Researcher: The target is a GNAT family acetyltransferase from an unclassified Geomicrobium.

Target sequence: MNESFLHVNTEHLVLRMPQLDDVASVLAIEGHPDTNQFRVKIPVTNEQEAKETLHTWRNNWLESGFGYWAVVESITSEIVGFGGIRQENWQGSPVLNLYYRFSPHVWGRGYAQEMAETALELGKKHVPHVPVVARIQPVNKPSIRLAERLGLCHQPNLDSDHLMVFA

Starting minibinder: MERRYRLAGVEVIQSEEGFVLRLPSGRVVRIPAENRELTREEKFLILDLAVEATPELRRAFRELYERTR

Modeller: All structures and outcomes here come from a model, so they are plausible predictions that no measurement has verified.

Researcher: Take V51L+R58I. Binder V51 rests on target R16 and M17, and binder R58 on target E3. How does it fare?

Modeller: It scores far below the starting design, our baseline, and has no reliable pose. Leucine may crowd valine's site, or isoleucine may be a poor substitute beside the acidic E3.

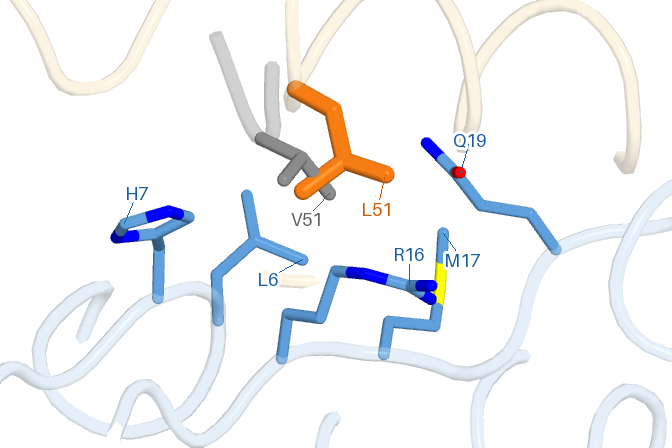
Binder V51L near target L6, R16 and M17, with the old side chain gray, the new one orange and target residues blue. Each close-up shows one of several predicted models, with close polar atoms joined by dashes; a bond that most other predictions lack is treated as absent in the text.

Researcher: And F44D+R58Y? Binder F44 lies against target R58, N59 and L62, and binder R58 against target E3.

Modeller: This variant falls far below the baseline. Its placement is uncertain, but a small, charged aspartate probably cannot cover the target helix as the ring does.

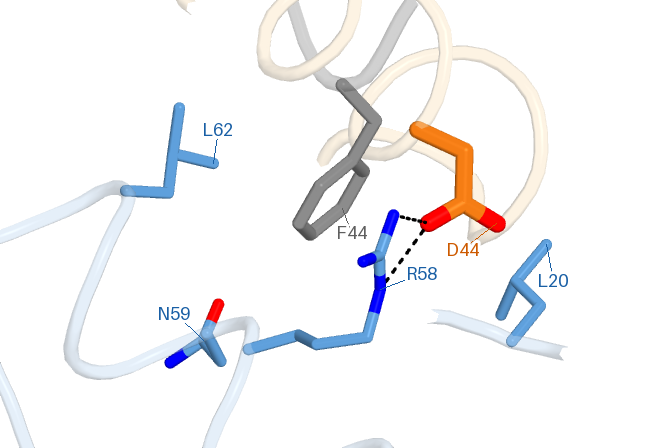
Binder F44D with target R58, N59 and L62.

Researcher: What about F61Y+E66K, where both old residues only graze target M1?

Modeller: The score is far below the baseline, with no dependable pose. Such faint original contacts do not explain the drop.

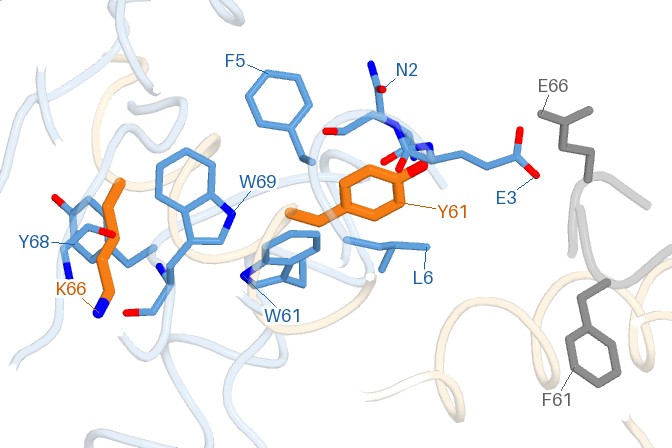
Binder F61Y+E66K, overlaid on the baseline pose, with target N2, E3 and L6.

Researcher: In R40Y+Y65H, binder R40 starts out hydrogen-bonded to target N59 and touching L62. Binder Y65 contacts target M1 and L62, bonding to the latter's backbone.

Modeller: The pair lands far below the baseline, and the model cannot place it confidently. Both substitutions move hydrogen-bonding groups, which could loosen the hold around target L62.

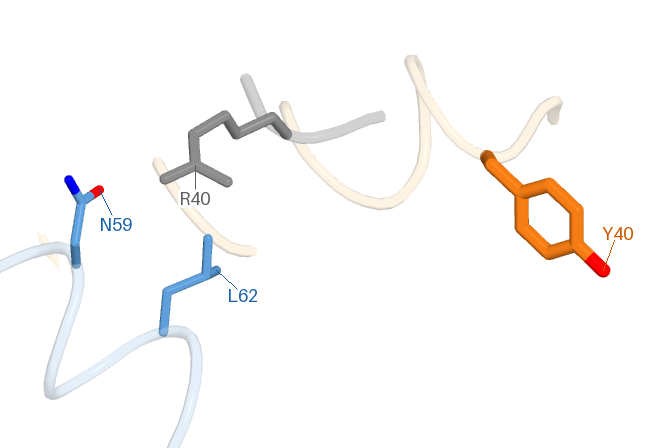
Binder R40Y, overlaid on the baseline pose, with target N59 and L62.

Researcher: How does F44Q+R59V do? Binder F44 covers target R58, N59 and L62, while binder R59 just brushes target E3.

Modeller: It scores far below the baseline, without a settled pose. Losing the ring is again a suspect, though valine also removes a positive charge near target E3.

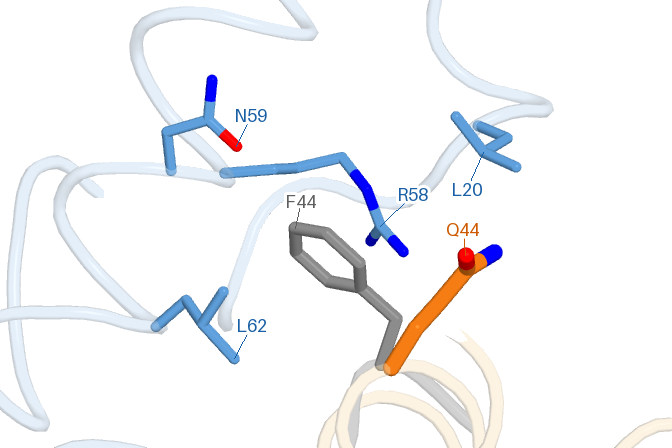
Binder F44Q, overlaid on the baseline pose, with target R58, N59 and L62.

Researcher: Consider D48E+Y65W. Binder D48 forms a salt bridge with target R58, and binder Y65 meets target M1 and L62.

Modeller: These put the variant far below the baseline. No trustworthy pose emerges. Both keep their chemical class but grow, so the fit may be tight at either site.

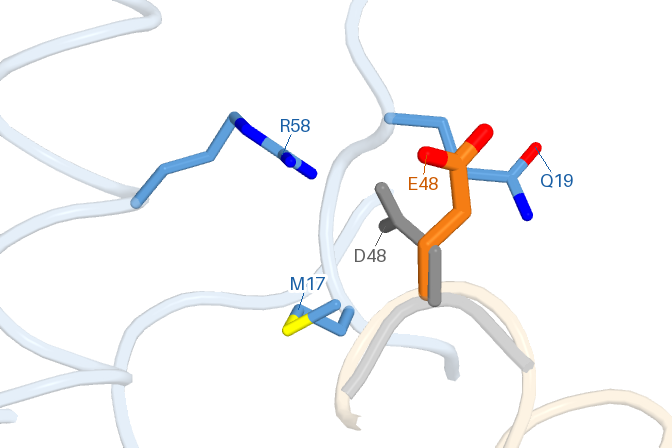
Binder D48E, overlaid on the baseline pose, with target M17, Q19 and R58.

Researcher: What happens with R62I+T68N? Binder R62 touches target M1 and makes a salt bridge with E3; binder T68 has no lasting contact.

Modeller: It scores above the baseline and replaces it. Binder I62 sits against target E3 and L6, while N68 stays off the interface. Binder V51 and R58 also reach target L6, and the binder's D48 gains a backbone hydrogen bond with target Q19. Binder F44, L47 and A50 lose contact with target N59, L62 and M1, respectively. Hydrophobic packing around L6 plausibly outweighs the lost salt bridge, though neither substitution is seen alone.

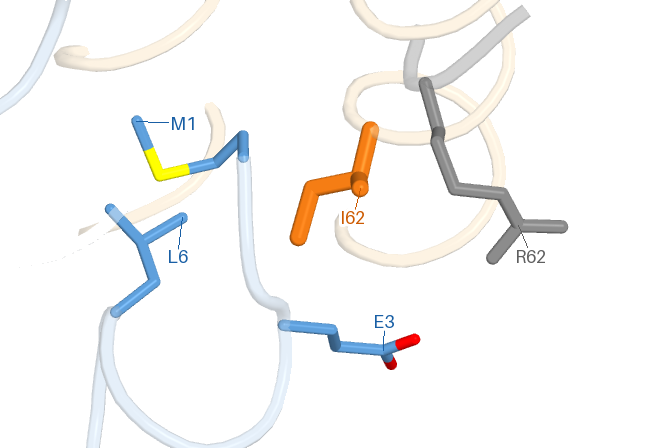
Binder R62I with target M1, E3 and L6.

Researcher: Then R3K+E52K? Binder R3 makes no consistent contact, and binder E52 skims target Q19.

Modeller: This also comes out above the baseline, and both substitutions carry forward. Binder K3 remains out of contact, K52 lightly touches target Q19 and D21, and binder Y65 stops packing against target L62. A positive charge may suit the acidic D21, but the contacts are too faint to settle that.

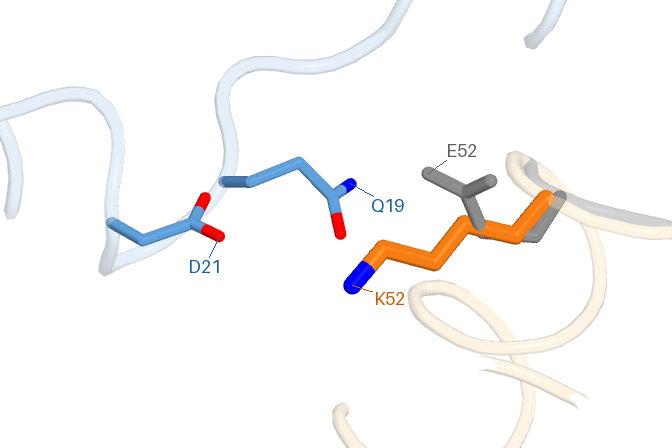
Binder E52K with target Q19 and D21.

Researcher: What of L47R+V51F? Binder L47 leans on target M17, and binder V51 nestles among target L6, R16, M17 and Q19.

Modeller: The variant scores far below the baseline and lacks a credible pose. It probably forces a charge into a greasy contact, or a large ring into a small space.

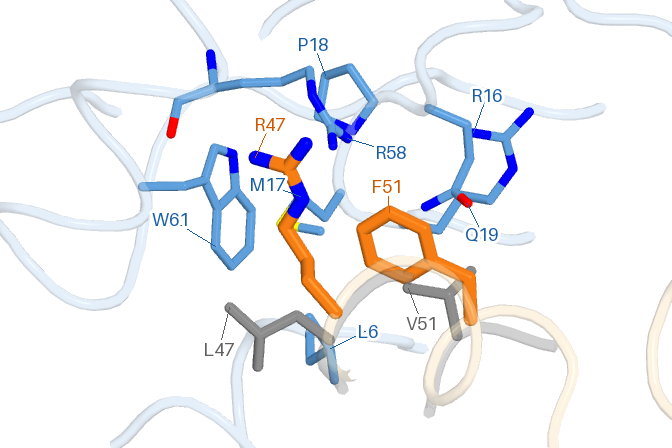
Binder L47R+V51F, overlaid on the baseline pose, with target L6, R16, M17 and Q19.

Researcher: For A50V+R58Y, binder A50 is at the fringe of target L6, and binder R58 now lies on target H7.

Modeller: That ends up far below the baseline, its position unresolved. Valine may crowd the interface, or tyrosine may lack arginine's flexible reach.

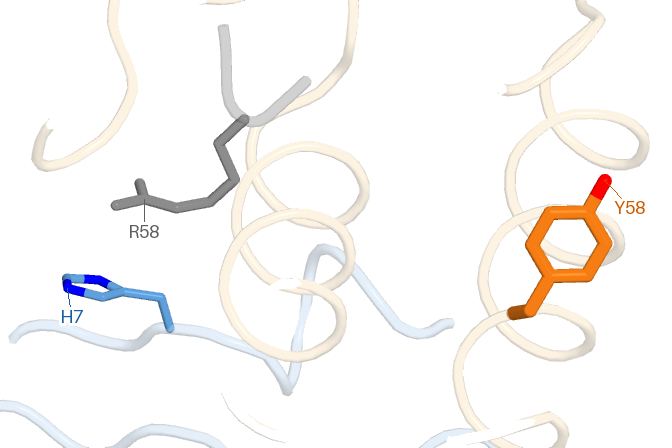
Binder R58Y, overlaid on the baseline pose, with target H7.

Researcher: How about R40K+F44T? Binder R40 bonds to target N59 and touches L62; binder F44 covers target R58 and L62.

Modeller: Its score drops far below the baseline. Binder K40 keeps arginine's contacts, but T44 hardly reaches target R58 and L62. Binder Y65 and E66 gain hydrogen bonds to the target backbone at L62 and N2. The lost aromatic packing is a likely cost, although lysine may contribute.

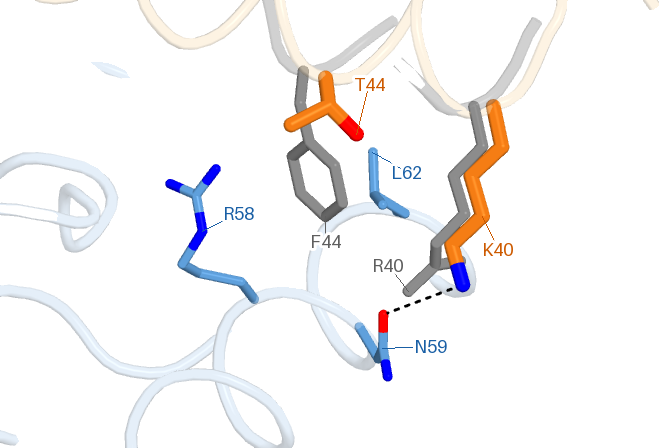
Binder R40K+F44T with target R58, N59 and L62.

Researcher: And L47I+I62E? Binder L47 contacts target M17, and binder I62 contacts target E3 and L6.

Modeller: Together they score far below the baseline, leaving no clear pose. Glutamate could repel target E3 and forfeit packing on L6, and isoleucine's different branching may fit M17 poorly.

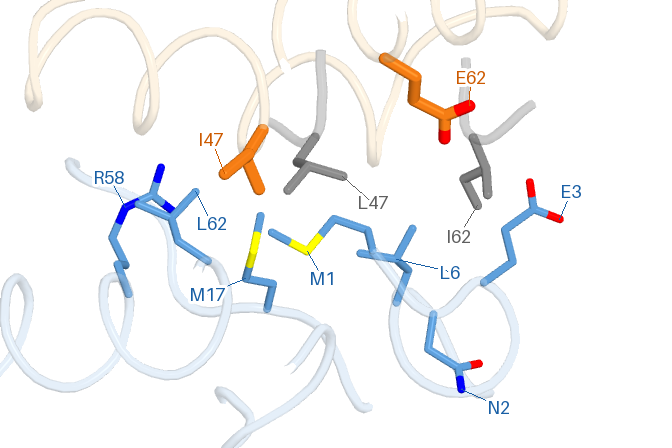
Binder L47I+I62E with target E3, L6 and M17.

Researcher: Where does R40K+K52Y land? Binder R40 meets target N59 and L62, and binder K52 grazes target Q19 and D21.

Modeller: Far below the baseline. Binder K40 again keeps the hydrogen bond and packing, Y52 rests on target Q19, and Y65 bonds to the backbone of target L62. These contacts do not account for the loss. Both R40K variants do badly, so lysine may be an imperfect stand-in, but losing the charge near target D21 could also matter.

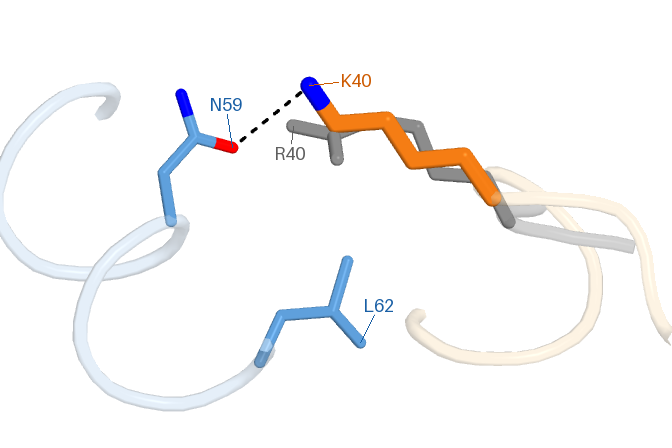
Binder R40K with target N59 and L62.

Researcher: What does L47V+R58K do, with binder L47 on target M17 and binder R58 on target H7?

Modeller: It scores far below the baseline, and the pose is unreliable. Both replacements are smaller and may fall short of their partners despite similar chemistry.

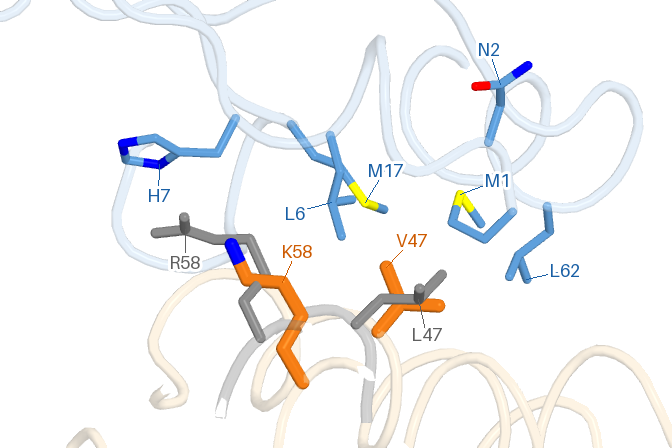
Binder L47V+R58K with target L6, H7 and M17.

Researcher: Take F44D+R59E. Binder F44 packs against target R58 and L62, and binder R59 now has a salt bridge with target E3.

Modeller: This sits far below the baseline. Binder D44 touches target L20 and makes a salt bridge and a backbone hydrogen bond with target R58, but leaves L62. Binder Y65 regains contact with that leucine, while E59 scarcely meets target E3. The new polar bonds apparently cannot offset losing the ring, placing like charges together, or both.

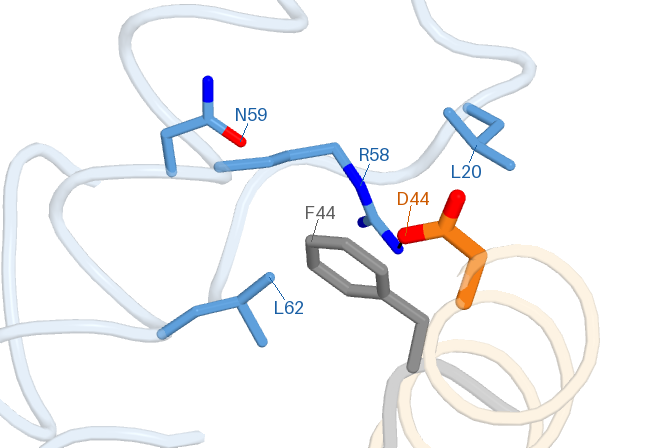
Binder F44D with target L20, R58 and L62.

Researcher: And K43V+R58G? Binder K43 lies along target L62, and binder R58 along target H7.

Modeller: The score falls far below the baseline, with no convincing placement. Both substitutions remove long side chains that supply packing, and glycine may also destabilize the binder's second helix.

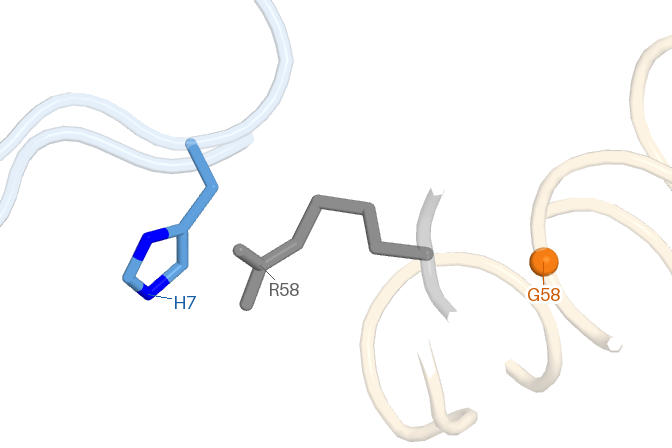
Binder R58G with target H7.

Researcher: How does V20T+R59H fare? Binder V20, in a strand, has no stable target contact, and binder R59 pairs with the charge of target E3.

Modeller: It scores above the baseline, and both substitutions are kept. Binder H59 hydrogen-bonds to target E3 and packs against it, while T20 stays off the interface. The compact ring may fit E3 more snugly, although an indirect effect of threonine cannot be excluded.

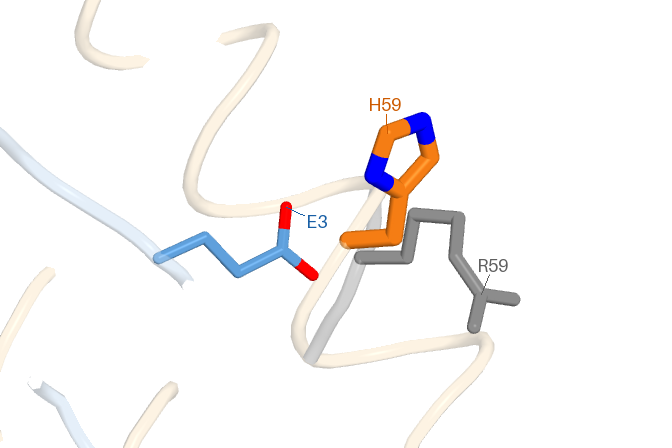
Binder R59H with target E3.

Researcher: Which design is best overall?

Modeller: The one carrying R3K+V20T+E52K+R59H+R62I+T68N. It scores far above the start, and its predicted interface is confident.

Final sequence: MEKRYRLAGVEVIQSEEGFTLRLPSGRVVRIPAENRELTREEKFLILDLAVKATPELRHAFIELYERNR

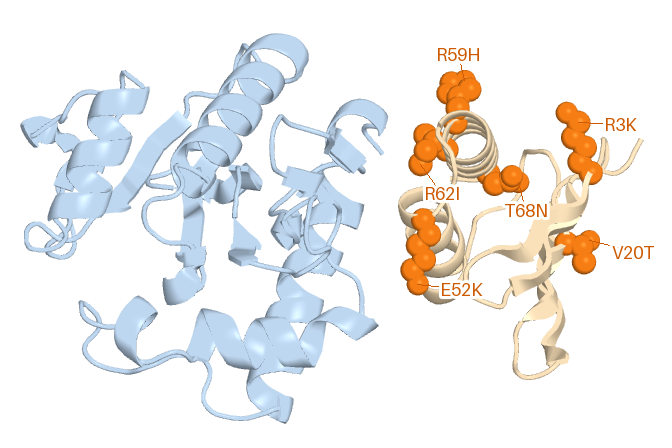
The final complex, with the target pale blue, the binder pale orange and side chains that differ from the start as orange spheres.

Researcher: So what does this target want from a binder?

Modeller: The predictions favor two helices with closely fitted side chains. On the binder's first helix, aromatic F44 covers target R58 and L62, L47 meets target M1 and M17, and small, hydrophobic V51 fits among target L6, R16, M17 and Q19. Around them, binder R40 hydrogen-bonds to target N59, the long K43 lies on target L62, and the short acid D48 pairs with target R58. A positive residue at binder position 52 may help near target D21.

On the second helix, they favor hydrophobic I62 against target E3 and L6, a hydrogen-bonding H59 at target E3, and the long binder R58 across target L6 and H7. Binder Y65 packs against target M1, and E66 bonds to that residue's backbone.

Since substitutions come in pairs, individual blame is uncertain. Still, the predictions argue against polar replacements for binder F44, extra bulk at binder 51, acids facing target E3, and even conservative swaps at binder R40, L47, D48 or R58.